The target is a YbaB/EbfC DNA-binding family protein from Actinoplanes.

Target sequence: MPQDPDDLLIDWQQRVGQQTEASRELSHRMQQVNGSAESPDGDVVVTVDHAGGLSSLTLADEAMRLYPEELAELIMATNRRAQSRLSEEMGELVKGMFGSDSATTSFIAGTYAEQFPASEDDEREGRGR

Starting nanobody, numbered sequentially along the chain: QVQLVETGGGLVQAGGSLRLSCAASGNSFSLYNMGWYRQAPGKQRELVAAITTKGSTLYADSVQGRFTISRDNAKNAVYLQMNSLTPEDTAVYFCNAIRGPNFFVPSSDSYWGQGTQVTVSS

This is the structural model for those sequences.
């Protein structure tokens, strides 16, 4: 049995059965997806990885003029928007791979959307007609 | 961190039923998405069923309609009810917990049990 955690994760991906070759490709493509967002003034930029974890945070000098609580709230809001973008990108990925009416598409897209809901700004943009 | 222990495996005749249980120890079980995987000798480990923190489920095509995943956050447990078993269901069954939505992707926040053997005889 492999003892290295990285070996176990690689083993798992490669050992997903032959009937799941699409799952192997899915795992690979999902790992390359990220989400990014910036604050309204661009002073805060956040990127999250495929799991929604913070992978990059950039603060402009202007951001340092905010009170700490204001800066923290701005960072958290920007992170939620980055996570919402990630959810959108994942939804598009699985729809492209499996079609919109696949159980796999519904499960993956739904799971991301439940954990990383759309923001108010996204709702206005998404349905502006 | 979470430790997972599977129970309920055993020998059963084809057409029979088993119920697997996965007991979780550790904090924050309700925040984990859960899954059951299986691995037959000489075959790759495959997802059998998954359940999210909010109760949404996914099943492998080969078990759809025969297996049911469920969870009980008060007992820190996840279950797999297996009906209409066939010899092709013979495998070691593993419980899995993951904090994120990325079921099919390796993650450092993923935990595995030791597995429980299910053997279905004809």
């Amino acid at each position: 049995m492999p003892q290295d955690p990285d070996d176990l994760l690689i083993d798992w991906q490669q050992r997903v059965g032959q009937q799941t070759e699409a799952s192997r490709e899915l795992s690979h493509r999902m790992q390359q997806v990220n989400g990014s967002a910036e604050s309204p003034d661009g002073d805060v930029v956040v990127t999250v990885d495929h799991a929604g974890g913070l992978s990059s945070l950039t603060l402009a000098d202007e951001a340092m003029r905010l009170y700490p609580e204001e800066l923290a709230e701005l960072i958290m809001a920007t992170n939620r928007r980055a996570q919402s973008r990630l959810s959108e990108e994942m939804g598009e990925l699985v729809k492209g791979m499996f079609g919109s009416d696949s159980a796999t598409t519904s499960f993956i897209a739904g799971t991301y959307a439940e954990q990383f809901p759309a923001s108010e700004d996204d709702e206005r943009e998404g349905r502006g007609r | 961190q979470v430790q997972l222990v599977e129970t309920g495996g055993g020998l059963v005749q084809a057409g029979g039923s088993l119920r697997l249980s996965c007991a979780a120890s550790g904090n924050s079980f309700s925040l984990y998405n859960m899954g059951w995987y299986r691995q037959a000798p000489g075959k790759q480990r495959e997802l059998v069923a998954a359940i999210t923190t909010k109760g949404s489920t996914l099943y492998a095509d080969s078990v759809q309609g025969r297996f049911t995943i469920s969870r009980d956050n008060a007992k820190n447990a996840v279950y797999l009810q297996m009906n209409s078993l066939t010899p092709e269901d013979t495998a070691v069954y593993f419980c899995n917990a993951i904090r994120g939505p990325n079921f099919f992707v390796p993650s450092s926040d993923s935990y595995w049990g030791q597995g429980t053997q299910v053997t279905v005889s004809s």

All structures and binding effects here are computed, and confirming them would take experiments.

Q: What does T57S/P101E do to the nanobody?

A: Predicted binding is far weaker, and no reliable pose emerges. T57 in CDR2 only grazes target F107, but P101 in CDR3 rests against target T111, Y112 and F116. A charged glutamate probably suits that aromatic patch poorly, though the replacements are not tested separately.

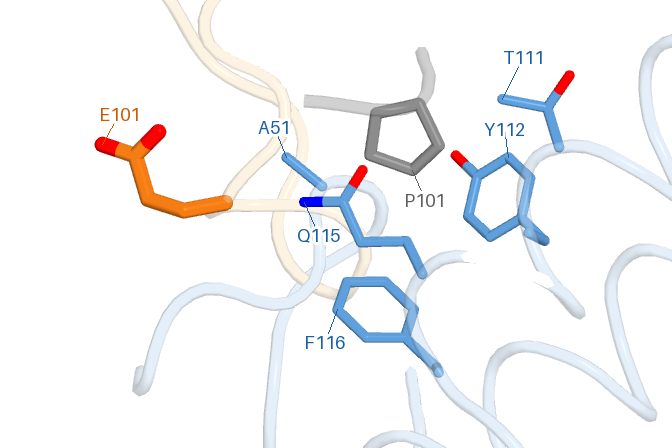
P101E laid onto the earlier pose, with the old side chain gray, the new one orange, and target residues including T111, Y112 and F116 blue. In every panel, a dashed line is a polar contact in that particular model; a bond that most other predictions lack is treated as absent in the text.

Q: How does T52D/F103K fare?

A: It ranks far lower than the starting design. Binder T52 and F103 both lie against target F107, and T52 also meets target T111. The mutant cannot be placed with confidence, plausibly because burying charges beside a phenyl ring is costly.

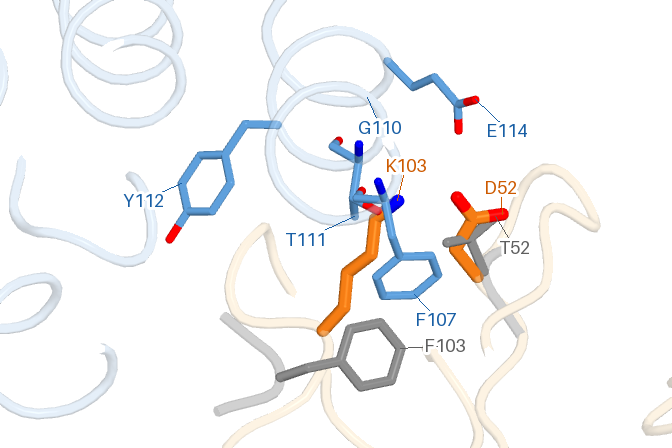
T52D/F103K overlaid on the earlier pose, near target F107, T111 and E114.

Q: What happens with N33M/F104Y?

A: Predicted affinity decreases. In CDR1, methionine packs against target F107 and T111, where N33 only brushed T111 and Q115. Binder F104 had contacted target L26 and I108, with a backbone hydrogen bond to S27. Tyrosine keeps that packing and adds target V16 and M30, but the bond moves to W12.

The pose shifts, bringing new framework contacts with target Q14 and R15. Meanwhile, binder T52 and P101 lose target T111, and binder N102 loses target H50. Those losses may outweigh the gains.

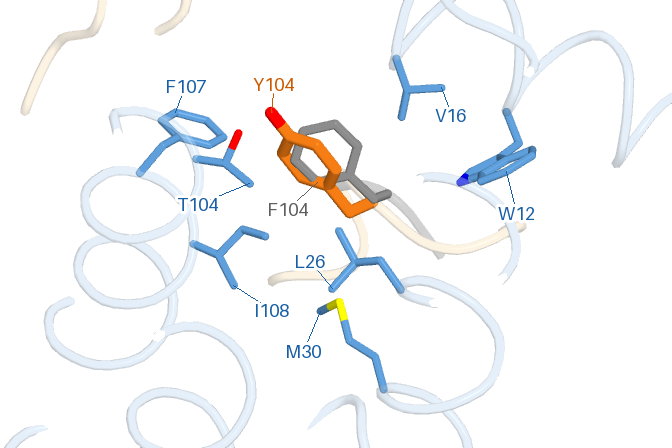
F104Y among target W12, V16, L26, M30 and I108.

Q: What about G100S/N102M, both in CDR3?

A: This mutant ranks much lower and has no dependable pose. In the starting design, G100 skims target Q115, while N102 sits against target H50 and A51. The loop may need glycine's flexibility, or it may lack room for methionine.

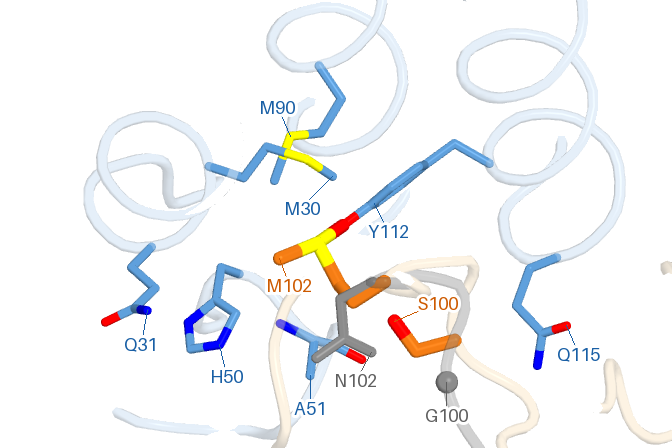
G100S/N102M beside target H50, A51, Y112 and Q115.

Q: How does N102F/V105I compare?

A: Predicted binding is much weaker. Binder V105 normally nestles among target S27, M30, Q31 and H50, sharing that histidine with binder N102. Both replacements add bulk, so crowding is a reasonable guess, but there is no trustworthy pose to check.

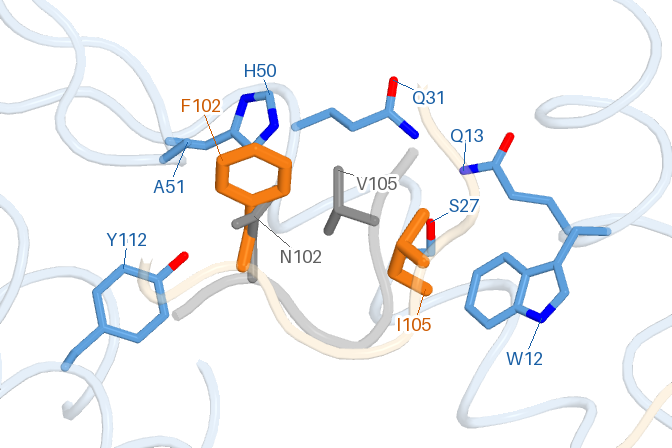
N102F/V105I set onto the earlier pose, with target S27, Q31, H50 and A51.

Q: What is the effect of L58V/S107K?

A: Predicted affinity decreases sharply, and the binding arrangement becomes uncertain. Binder L58 in CDR2 reaches target A103 and F107, whereas binder S107 in CDR3 hardly meets target L9. Valine may be too short to cover the hydrophobic patch, although the added lysine could also matter.

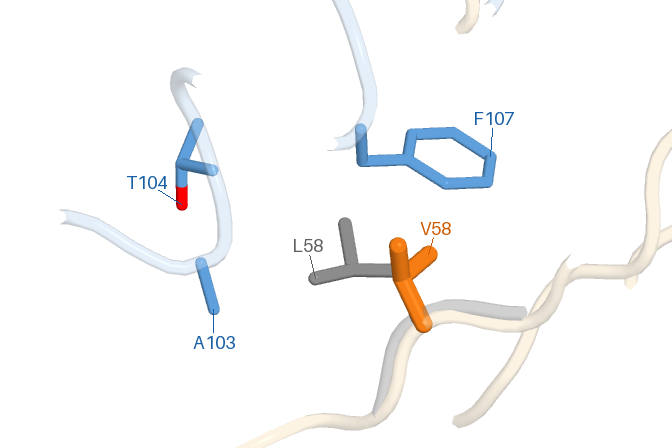
L58V superimposed on the earlier pose, facing target A103, T104 and F107.

Q: Where does T57I/P101R rank?

A: Far lower, with no convincing pose. Binder T57 had only a glancing contact with target F107, while arginine replaces the proline beside target T111, Y112 and F116. Mutants with either charge at binder position 101 fare badly, suggesting that proline's compact, rigid ring matters.

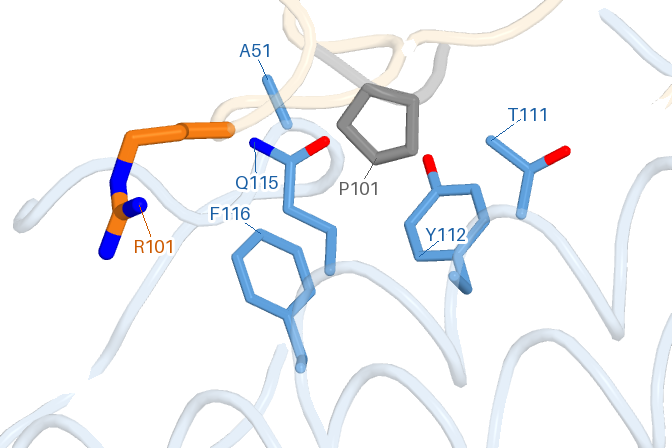
P101R placed on the earlier pose, alongside target T111, Y112 and F116.

Q: What comes of N102L/P106S?

A: Binding is predicted to be far weaker, and the mutant finds no clear placement. Leucine replaces the polar side chain next to target H50 and A51, and serine replaces a proline that contacts target Q13. A poor fit for leucine or a floppier CDR3 could be responsible.

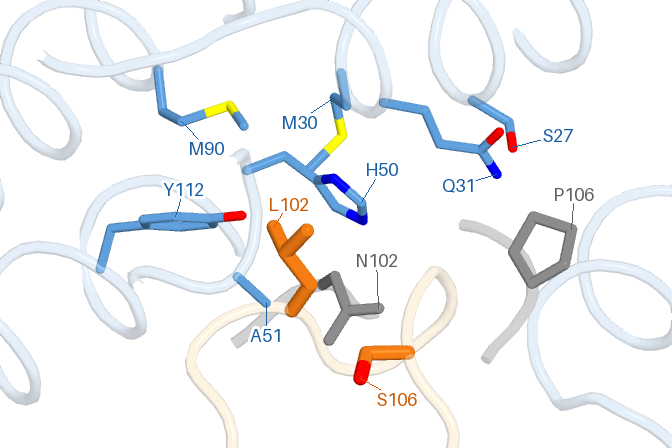
N102L/P106S with target M30, Q31, H50 and A51.

Q: And T52V/F104S?

A: The mutant ranks much lower, without a credible pose. Valine removes the binder's hydroxyl near target F107 and T111, while serine removes the ring that covers target L26 and I108. Losing that much hydrophobic surface is a likely cost, though neither replacement is isolated.

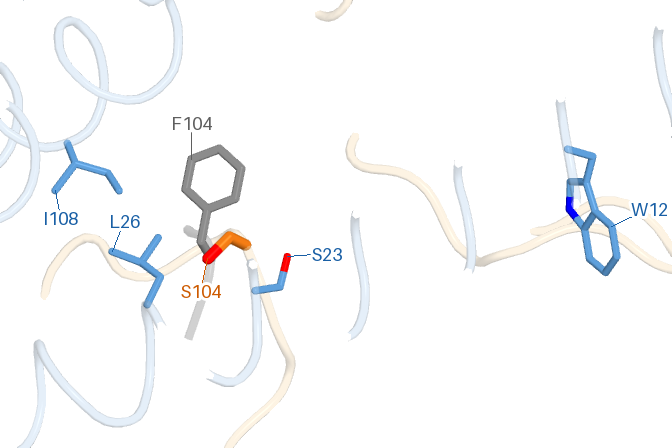
F104S near target W12, S23, L26 and I108.

Q: How does the nanobody respond to N102Y/F104I?

A: Its predicted affinity decreases greatly, leaving its position unresolved. Tyrosine adds bulk where asparagine met target H50 and A51. Isoleucine stays hydrophobic but may not match a flat ring's fit against target L26 and I108.

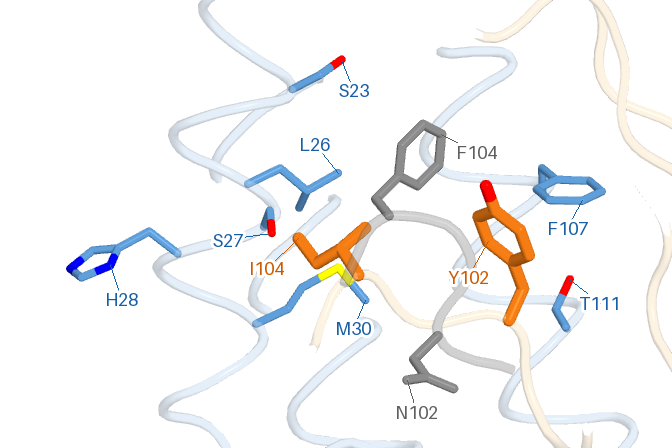
N102Y/F104I mapped onto the earlier pose, with target L26, S27, M30 and F107.

Q: What does N102T/F104V do?

A: Predicted binding is again far weaker, with no reliable pose. Both new side chains branch close to the backbone, which could strain CDR3 where it meets target H50 and A51. Valine would also fill less of the space by target L26 and I108.

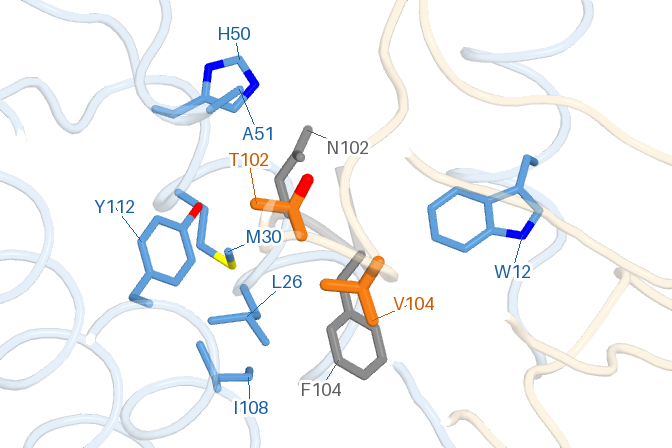
N102T/F104V laid over the earlier pose, near target L26, H50, A51 and I108.

Q: How does P101V/F104N turn out?

A: It ranks far lower and cannot be positioned reliably. Valine gives up proline's backbone constraint beside target Y112 and F116, and asparagine offers a polar amide to target L26 and I108. Either could undermine the fit of CDR3. The starting nanobody remains the best design so far.

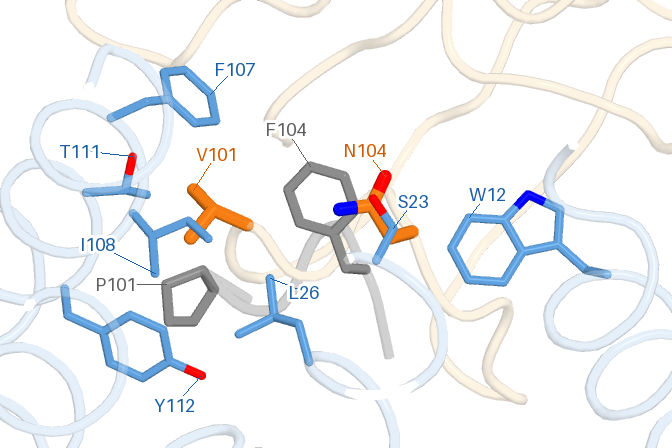
P101V/F104N on the earlier pose, among target L26, I108, T111 and Y112.

Q: What happens with T52S/K54G, both in CDR2?

A: Predicted binding is stronger, making this the best design so far. Binder S52 keeps threonine's contact with target F107 but drops T111. Binder K54 had leaned against target E114, and G54 now forms a backbone hydrogen bond to it. Smaller residues may let the loop turn its backbone toward the glutamate, which could be worth more than lysine's opposite charge.

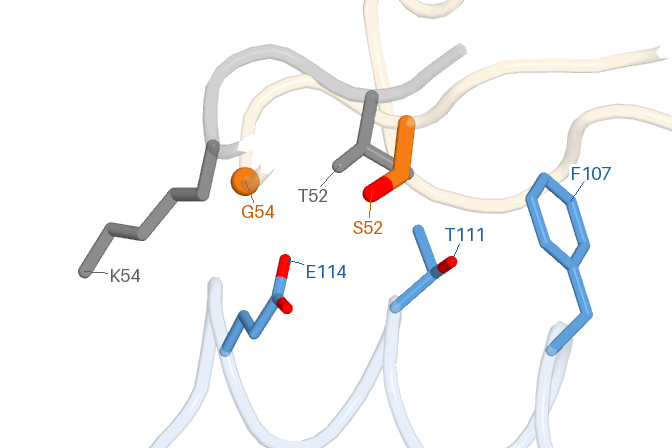
T52S/K54G beside target F107, T111 and E114.

Q: With T52S/K54G carried forward, what does S56L do?

A: Predicted affinity increases, and this single replacement joins the best design so far. Binder S56, hydrogen-bonded to target E114 at the start, by now only grazes it and F107. Leucine lies across F107, G110 and E114 on the target helix, probably exploiting the space over the glycine. The pose also shifts, and binder S52 gains a hydrogen bond to target E114.

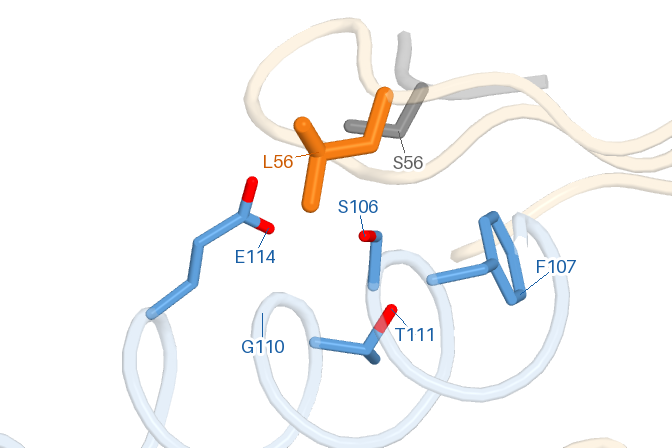
S56L against target F107, G110 and E114.

Q: Added to T52S/K54G/S56L, how does T53R/N102S fare?

A: It ranks higher, and both replacements are kept. In CDR2, T53 had a hydrogen bond to target E114, whereas the longer arginine reaches target Q115, packing against it and hydrogen-bonding to it. In CDR3, S102 gives up asparagine's contacts with target H50 and A51 and only skims M30 and Y112.

As the pose shifts, binder P101 gains target A51 and trades its packing against T111 for a backbone hydrogen bond. Binder S52 loses target F107, and binder L58 loses target T104. The benefit may come from arginine's reach, from the room serine leaves, or from both.

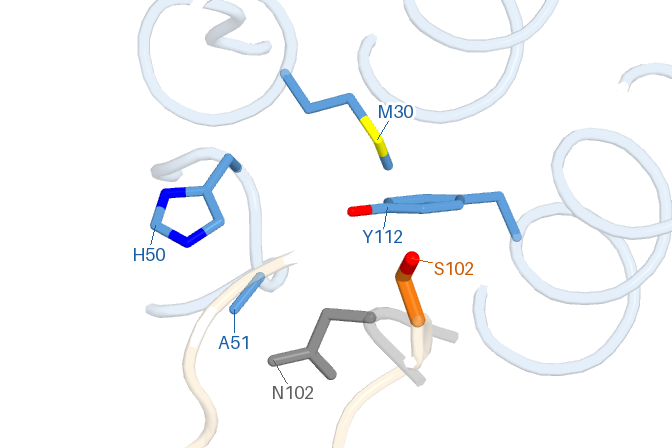
N102S with target M30, H50, A51 and Y112.

The best design overall is T52S/T53R/K54G/S56L/N102S, which ranks far higher than the start and has a confidently predicted interface.

Final sequence: QVQLVETGGGLVQAGGSLRLSCAASGNSFSLYNMGWYRQAPGKQRELVAAISRGGLTLYADSVQGRFTISRDNAKNAVYLQMNSLTPEDTAVYFCNAIRGPSFFVPSSDSYWGQGTQVTVSS

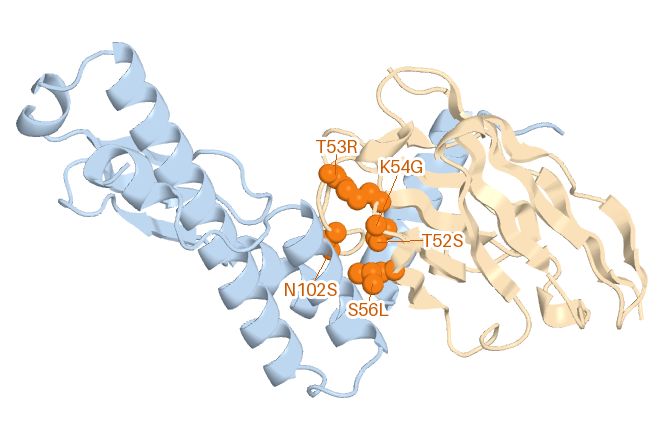
The final complex, with the target pale blue, the binder pale orange, and side chains that differ from the start as orange spheres.

For this target, the predictions favor a largely hydrophobic CDR3. Binder P101 fits against target A51, Y112, Q115 and F116, and binder F103 meets target F107. Binder F104 covers target L26 and I108 while its backbone bonds to S27. The binder's compact V105 contacts target M30, Q31 and H50, with its neighbor P106 also on Q31.

In CDR2, they favor hydrogen-bond donors beside nonpolar packing: small S52 and G54 for target E114, a long R53 for target Q115, and A50, L56 and L58 around target F107.

They disfavor charges at binder positions 52, 101 and 103, replacing F104, shortening L58, and bulky or branched residues at 102, where serine is accommodated. Those cautions all come from paired replacements, so each is tentative. Only leucine at binder position 56 shows its predicted benefit in a single replacement.